The binder covered a patch on a Streptomyces recombinase family protein where a short strand runs through a loop into a helix. The loop and the start of that helix offered a largely hydrophobic surface with exposed backbone groups, flanked by arginines.

Target sequence: MEQTATRSHGSGVAPGVRRRVYVYDRHATVLTAVLDIRIDRCRAYAQSHGWDLAGIWLDLGDNALTNDRRPQFDAMCRALENDTGPTVCLVDGFDRLTRDVEQRNAMQFRVAQAGSHCETAGGESDAPAESRRRSLRTPH

Starting binder, a 78-residue miniprotein: GVSVEVDDDDIVTITYDGHTVEMSLEEFEKYAKIAKGMSEEEMLEEIAKLAEGLEDDEDYDLLAEQLLAARLVLLRLQ

Folding the sequences together gives this model.
């Protein structure tokens, strides 16, 4: 039995381990054609990187309008915390988290606390420039 | 396909892929002028620019859907 690859953060994914992508979006209106386009762009981006789709989390209607109540974002972050492999939170653009800069920073920090990072379908990333494993605290 | 109808009150109704989008004729003409010649990526970037002054995310999303609908009508007419 060969040992499993070590978990790593960002672009430091071990050889042969596929990153799992968690797609997030929000949309307030009953009209969803633009949402469908953004989701398709995220799927194409993940596919081009050889990532495995873990799921799509959508905050719709009134849940898209708040900064402090995003039940699907929260559920996604809980799923990220429990994922033992390398992950990424993928959005079409960082404004899909929120358009409020301070609240966006808080949401990106929440994803980082879950052991992941955010990327956009345009190729922007909030991971450190150097590939570094998210700190897994060793016992003292 | 895309279908477009204008009623007696100058309300434009655009139907595509099971979606129905309504706007005034004035709004349609504005969005069509903006969307002319745009790629999907350019349209998404333009939505962000047009929405810079909008505080309400619902108004943001409505603008996005209306601009997309106007763009689809232009593509049909080519």
């Amino acid at each position: 039995m060969e040992q499993t690859a070590t978990r790593s953060h960002g672009s430091g994914v071990a050889p042969g381990v596929r990153r799992r992508v968690y797609v997030y979006d929000r949309h307030a209106t009953v009209l969803t054609a633009v949402l469908d386009i953004r989701i398709d762009r995220c799927r194409a981006y993940a596919q081009s990187h050889g990532w495995d789709l873990a799921g799509i989390w959508l905050d719709l209607g009134d849940n898209a309008l708040t900064n402090d109540r995003r039940p699907q974002f929260d559920a996604m972050c809980r799923a990220l915390e429990n994922d033992t492999g390398p992950t990424v939170c993928l959005v079409d653009g960082f404004d899909r988290l929120t358009r409020d800069v301070e609240q966006r920073n808080a949401m990106q920090f929440r994803v980082a606390q879950a052991g992941s990072h955010c990327e956009t379908a345009g190729g922007e990333s909030d991971a450190p420039a150097e590939s570094r494993r998210r700190s897994l605290r060793t016992p003292h | 396909g895309v279908s477009v109808e204008v009623d007696d009150d100058d309300i434009v109704t655009i139907t595509y892929d099971g979606h129905t989008v309504e706007m005034s004729l004035e709004e349609f003409e504005k969005y069509a002028k903006i969307a002319k010649g745009m790629s999907e990526e350019e349209m998404l970037e333009e939505i962000a620019k047009l929405a810079e002054g909008l505080e309400d995310d619902e108004d943001y999303d409505l603008l996005a859907e209306q601009l997309l609908a106007a763009r689809l009508v232009l593509l049909r007419l080519q």

All structures and changes in binding described here were computed rather than measured, and may be mistaken.

At the start, the binder's third helix lay across the target's His27, Ala28, Ala33 and Val34, while its second helix reached the target's Ile37, Arg41 and Arg99. Each step mutated the template, meaning the best design up to that point.

Step 1 introduced L54V/D61P/A64G, and predicted affinity fell sharply. The binder's Leu54 had hydrogen-bonded through its backbone to target Arg99, Asp61 had bonded to the backbone of target Ala28, and Ala64 had rested on target Val34. The variant could not be placed reliably on the target. Proline and glycine both tend to destabilize helices, so damage to the third helix was a plausible cause.

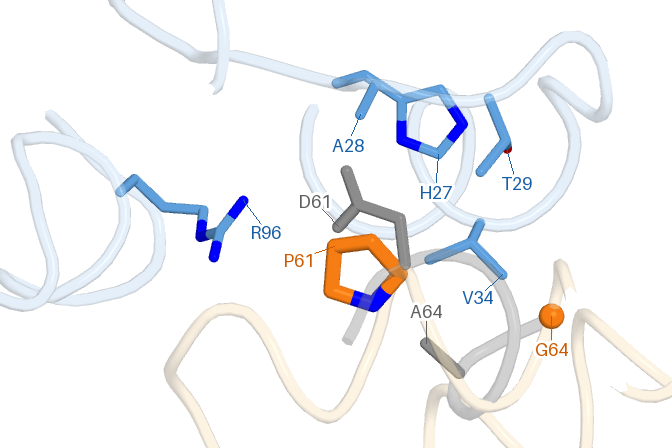
D61P and A64G near target His27, Ala28 and Val34, with old side chains in gray, new ones in orange and target residues in blue. The close-ups each come from a single predicted structure, whose polar contacts are dashed; the text follows the consensus of the predictions, so the two can differ.

Step 2 made E40F/A51Q in the second helix, with a large fall in predicted affinity. The binder's Glu40 had leaned on target Ile37, and the backbone of its Ala51 had bonded to target Arg99. No dependable complex emerged. Losing an acid near an arginine-rich surface, or crowding position 51, could have been responsible.

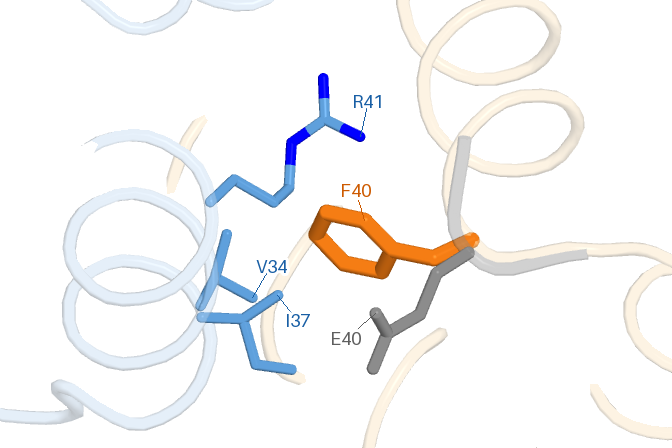
E40F beside target Val34, Ile37 and Arg41.

In step 3, L44F left predicted affinity about unchanged. Leucine at this second-helix position had touched target Arg41, whereas phenylalanine also reached Val34, Ile37 and Arg38. The wider contact brought no clear benefit in this background, and the starting design remained the template.

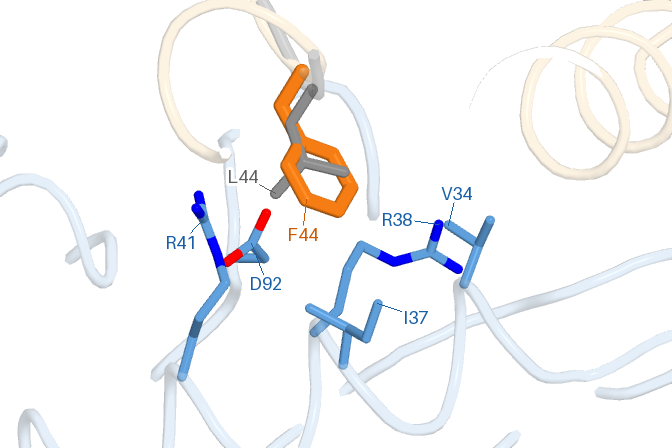
L44F among target Val34, Ile37, Arg38 and Arg41.

With D56S in step 4's neighboring helix still untouched, the next mutation was A69F.

Step 4, A69F, sent predicted affinity steeply down. The binder's Ala69, in the third helix, had no persistent target contact, and the variant had no convincing bound arrangement. A large ring in place of a methyl group may have disturbed the binder's own packing or the seating of that helix.

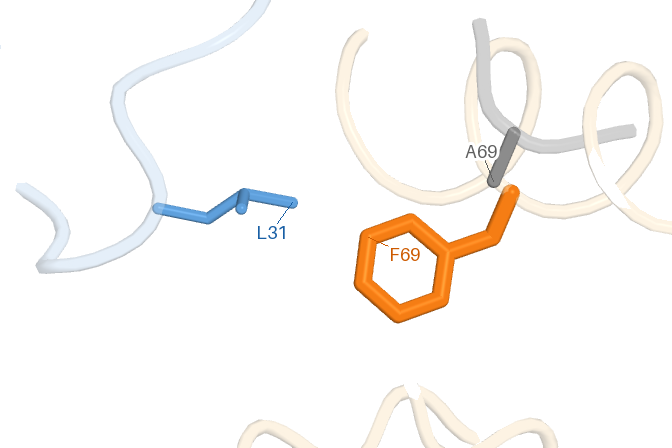
A69F with target Leu31 nearby.

With D56S in step 5, predicted affinity fell. The binder's Asp56, in the loop before the third helix, had only grazed target Leu65 and Arg99, yet the serine variant's placement was uncertain. Its charge may have helped attract the target's arginines or stabilize the start of the helix.

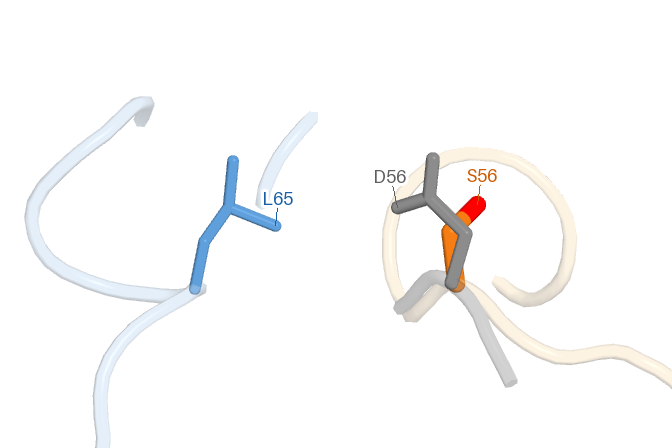
D56S near target Leu65.

Step 6 combined L44F/D57E, and predicted affinity rose. The binder's Phe44 again spread over target Val34, Ile37, Arg38 and Arg41. Its Glu57, in the third helix, kept the salt bridges that aspartate had made to target Arg26 and Arg99. Since L44F alone had been neutral, the gain pointed to D57E or to the pairing, perhaps because the longer acid reached both arginines with less strain. This variant became the template.

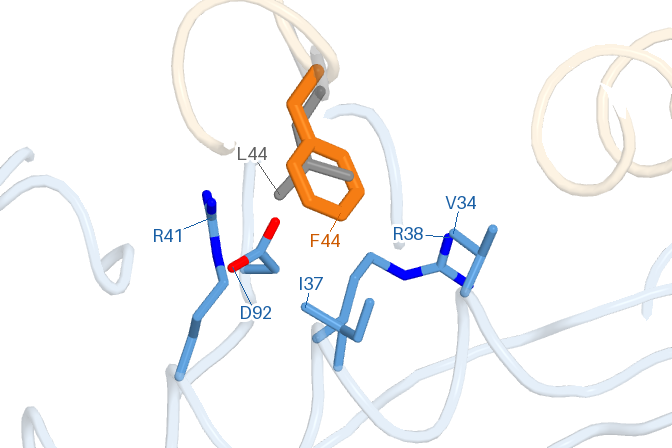
L44F facing target Val34, Ile37, Arg38 and Arg41.

A35L/A51G, in step 7, produced a large rise in predicted affinity. Binder position 35, in the first helix, had no lasting target contact before or after, and position 51 only brushed target Arg99 as either residue. Elsewhere, the binder's His19 lost contact with target Thr32 and Ala33, and its Tyr60 lost a hydrogen bond to target Asp95. The contacts did not explain the gain, though better internal packing was one possibility. Both mutations were carried forward.

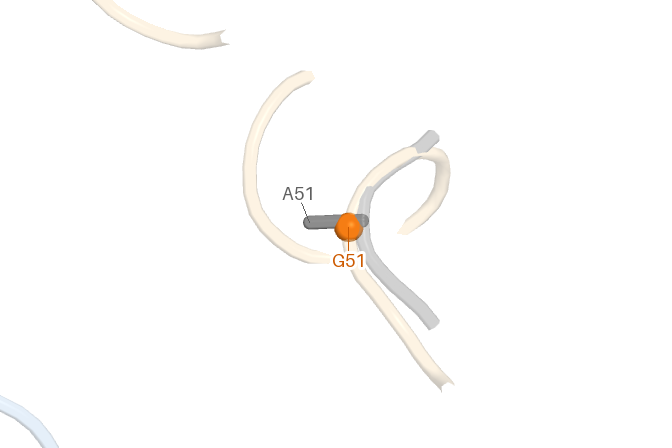
A51G, with no target residue close enough to be drawn.

Step 8 placed L63Y/L67Y in the third helix, and predicted affinity fell a long way. Neither binder position engaged the target as leucine or tyrosine, but the binder's Phe44 lost its contact with target Arg38. The bulkier, more polar rings may have altered how the binder's helices sat together.

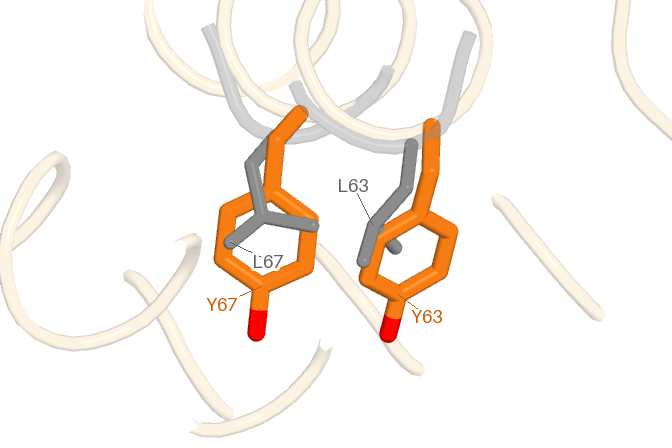
L63Y and L67Y, with no target residue in drawing range.

H19I/V21M/L68K followed in step 9 and lowered predicted affinity greatly. On the binder's third strand, His19 had lain against target Leu31 and Val21 had skimmed it. Its Leu68, on the third helix, had covered target Ala33, Val34 and Ile37. The variant found no well-defined position. A charged lysine on that hydrophobic patch was a likely liability, although it was not tested alone.

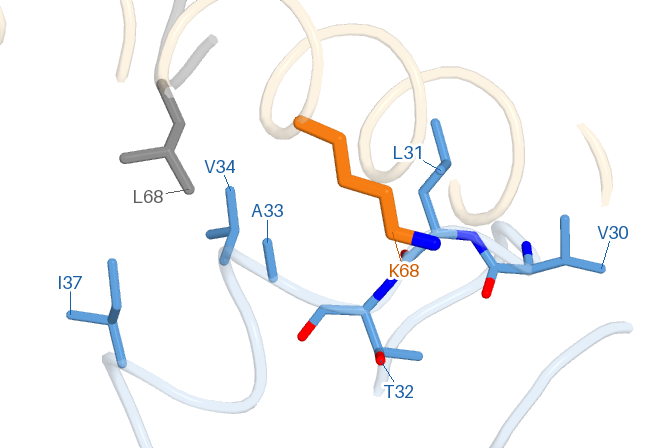
L68K near target Ala33, Val34 and Ile37, with the variant laid onto the earlier design's pose.

After V21W/E58M/D61L in step 10, predicted affinity fell sharply. The binder's Val21 and Glu58 had made only marginal contacts, but its Asp61 had sat against target His27 and hydrogen-bonded to the backbone of Ala28. The new complex was too uncertain to interpret. A leucine side chain cannot make that bond, which offered one explanation, and the bulk of tryptophan offered another.

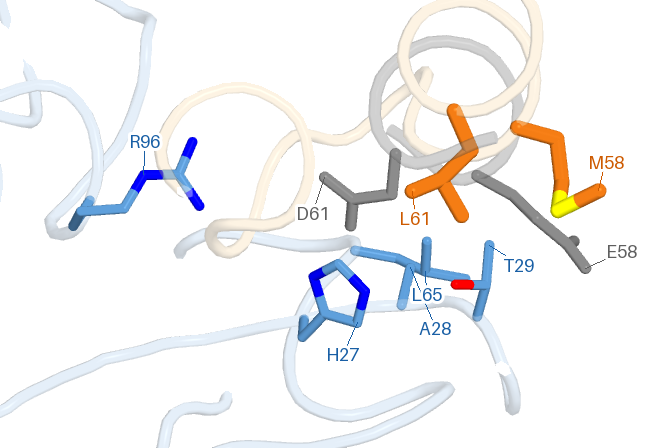
D61L and E58M near target His27, Ala28 and Thr29, with the variant superimposed on the earlier design's pose.

Step 11 was the single mutation A70V, and predicted affinity rose. Neither residue at this third-helix position held a contact with the target, so the effect appeared indirect. Valine may have filled space within the binder and steadied the helix. It joined the template.

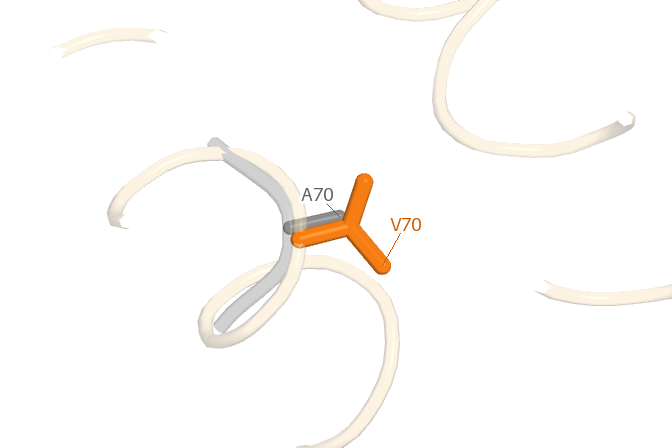
A70V, with no target residue near enough to show.

Step 12 brought E40I/E65N/L68E and a steep fall in predicted affinity. The binder's Glu65 had hydrogen-bonded to target His27 and to the backbone of Ala33 and Val34, while also contacting Leu31 and Thr32. Its Leu68 had covered the adjacent hydrophobic patch, and its Glu40 had been peripheral. No reliable arrangement was found for the variant. Asparagine was probably too short to reproduce the network, and glutamate at 68 would have put charge against nonpolar side chains.

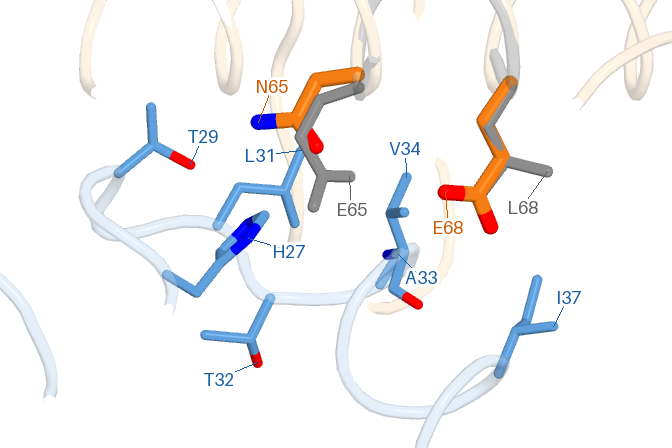
E65N and L68E near target His27, Ala33, Val34 and Ile37, with the variant overlaid on the earlier design's pose.

For E52Y/E58D/L68S, step 13, predicted affinity fell heavily. The binder's Ser68 only just reached target Val34 and Ile37, where leucine had fitted against both and Ala33. Its Tyr52 lost a faint contact with target Arg99, while its Asp58 settled against target Leu65. New contacts elsewhere, including a salt bridge from binder Glu57 to target Arg96, did not compensate. Reduced hydrophobic cover at 68 was the likeliest cause, consistent with steps 9 and 12.

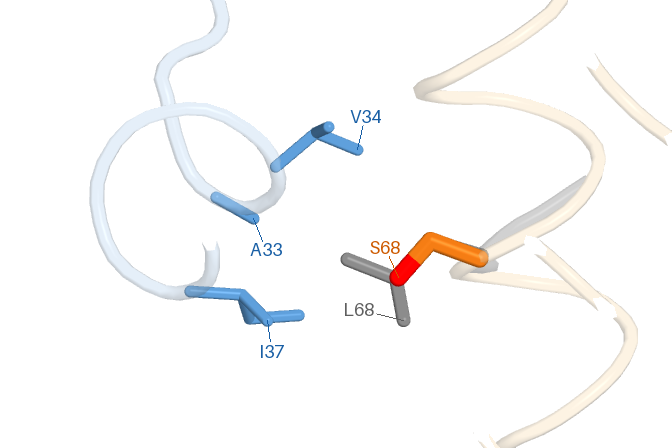
L68S opposite target Ala33, Val34 and Ile37.

Under E55D/E58L in step 14, predicted affinity held roughly level. Binder loop position 55 remained at the fringe of target Arg99. The binder's Leu58 lay against target Ala28 and Thr29, which glutamate had merely grazed, but this firmer contact gave no evident advantage. The template stayed as it was.

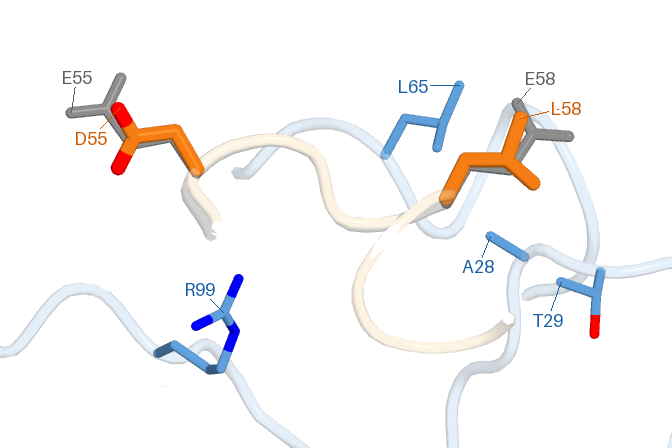
E58L and E55D with target Ala28, Thr29, Leu65 and Arg99.

Step 15 made E57K/E58D/D61E, and predicted affinity fell far below the template's. The binder's Glu57 had bridged target Arg26 and Arg99, its Glu58 had made light contacts, and its Asp61 had bonded to the target backbone. The variant lacked a trustworthy binding mode. Lysine was probably repelled by the two arginines, and lengthening residue 61 may also have spoiled its hydrogen bond.

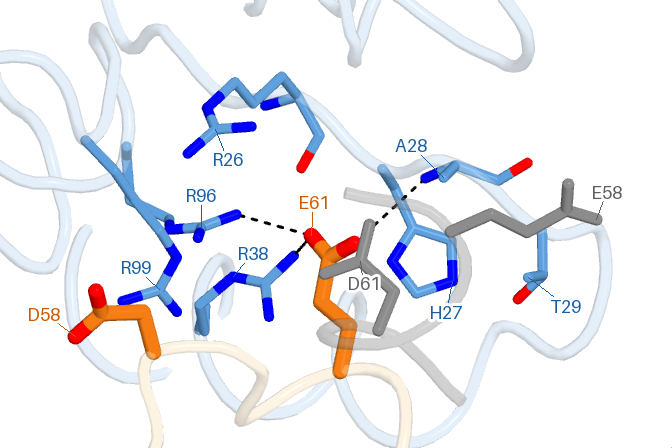
D61E and E58D near target Arg26, His27, Ala28 and Thr29.

E40L/A48L, in step 16, made little difference to predicted affinity. In the binder's second helix, Leu40 kept a slight contact with target Ile37 and lost glutamate's with Arg41, while Leu48 came just within reach of target Asp95. Neither leucine seemed to bury much target surface, and neither was kept.

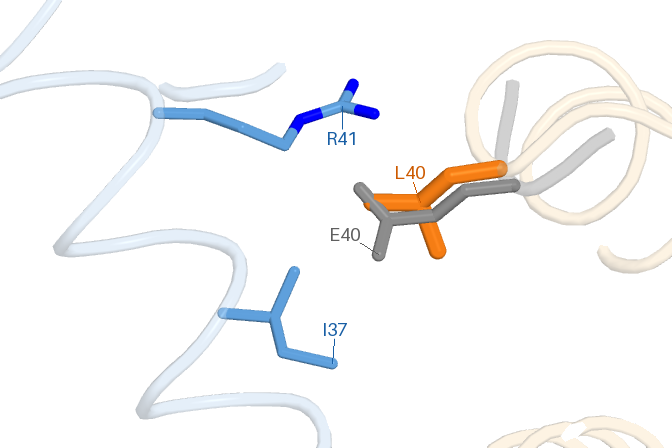
E40L beside target Ile37 and Arg41.

Step 17 introduced Y16W/M38K/E58L, and predicted affinity rose. On the binder's second strand, Trp16 lightly touched target Leu31 and Ala33, where tyrosine had rested on Ala33. Binder loop position 38 remained without a stable target contact. The binder's Leu58 again met target Ala28 and Thr29, and its Glu40 gained a salt bridge to target Arg41. E58L had been part of a neutral pair in step 14, and no single mutation could be credited here. All three entered the template.

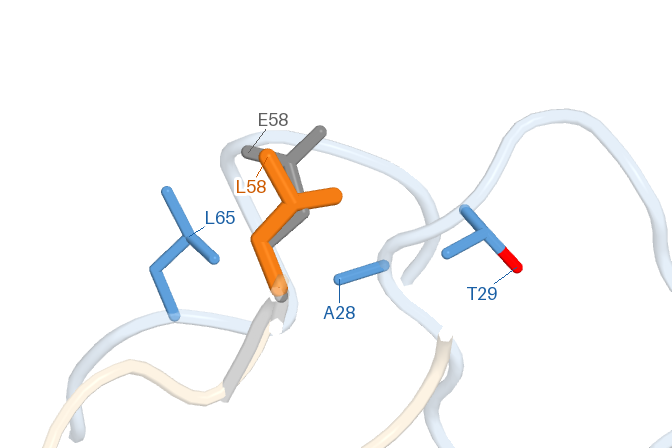
E58L near target Ala28, Thr29 and Leu65.

Step 18 applied the reversion F44L, and predicted affinity fell. The binder's Leu44 retained contact with target Ile37, Arg38 and Arg41 but no longer reached Val34, and the salt bridge from binder Glu40 to target Arg41 disappeared. Phenylalanine was retained. Given the neutral result in step 3, the value of its ring seemed to depend on the rest of the binder.

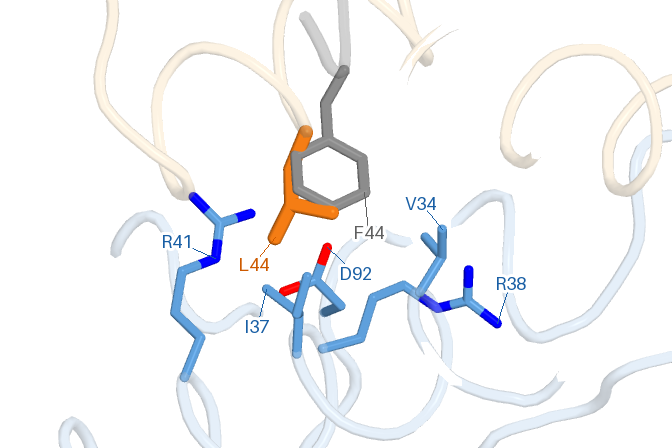
F44L among target Val34, Ile37, Arg38 and Arg41.

The best design was the template from step 17, carrying Y16W/A35L/M38K/L44F/A51G/D57E/E58L/A70V. Its predicted affinity was far above that of the starting design, and its interface was modelled with confidence.

Final sequence: GVSVEVDDDDIVTITWDGHTVEMSLEEFEKYAKILKGKSEEEMFEEIAKLGEGLEDELDYDLLAEQLLAVRLVLLRLQ

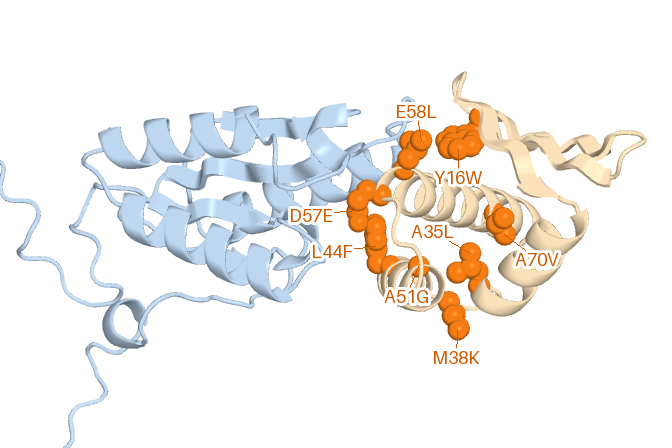
The whole final complex, with the target in pale blue, the binder in pale orange and side chains that differ from the start as orange spheres.

The predictions favored a binder whose third helix presented three acids and a hydrophobic anchor. Glutamate at binder position 57 paired with target Arg26 and Arg99, aspartate at 61 bonded to the backbone of target Ala28, and glutamate at 65 engaged target His27 and the backbone of Ala33 and Val34. The binder's small Ala64, its Leu68 and, from the second helix, its Phe44 covered the hydrophobic patch around target Val34 and Ile37. At the edges, binder Glu40 and Glu41 paired with target Arg41, the backbone at binder positions 51 and 54 held target Arg99, and binder position 58 accepted either glutamate or leucine. Mutations with little or no target contact also raised predicted affinity, namely A35L/A51G together and A70V alone.

The predictions disfavored variants that removed or reversed the charges at binder positions 56, 57, 61 or 65, made position 68 polar, put proline and glycine into the third helix, or added aromatic bulk at 69 or at 63 and 67 together. Most of those mutations came in groups, so the evidence was stronger for preserving the overall pattern than for the need for any one side chain.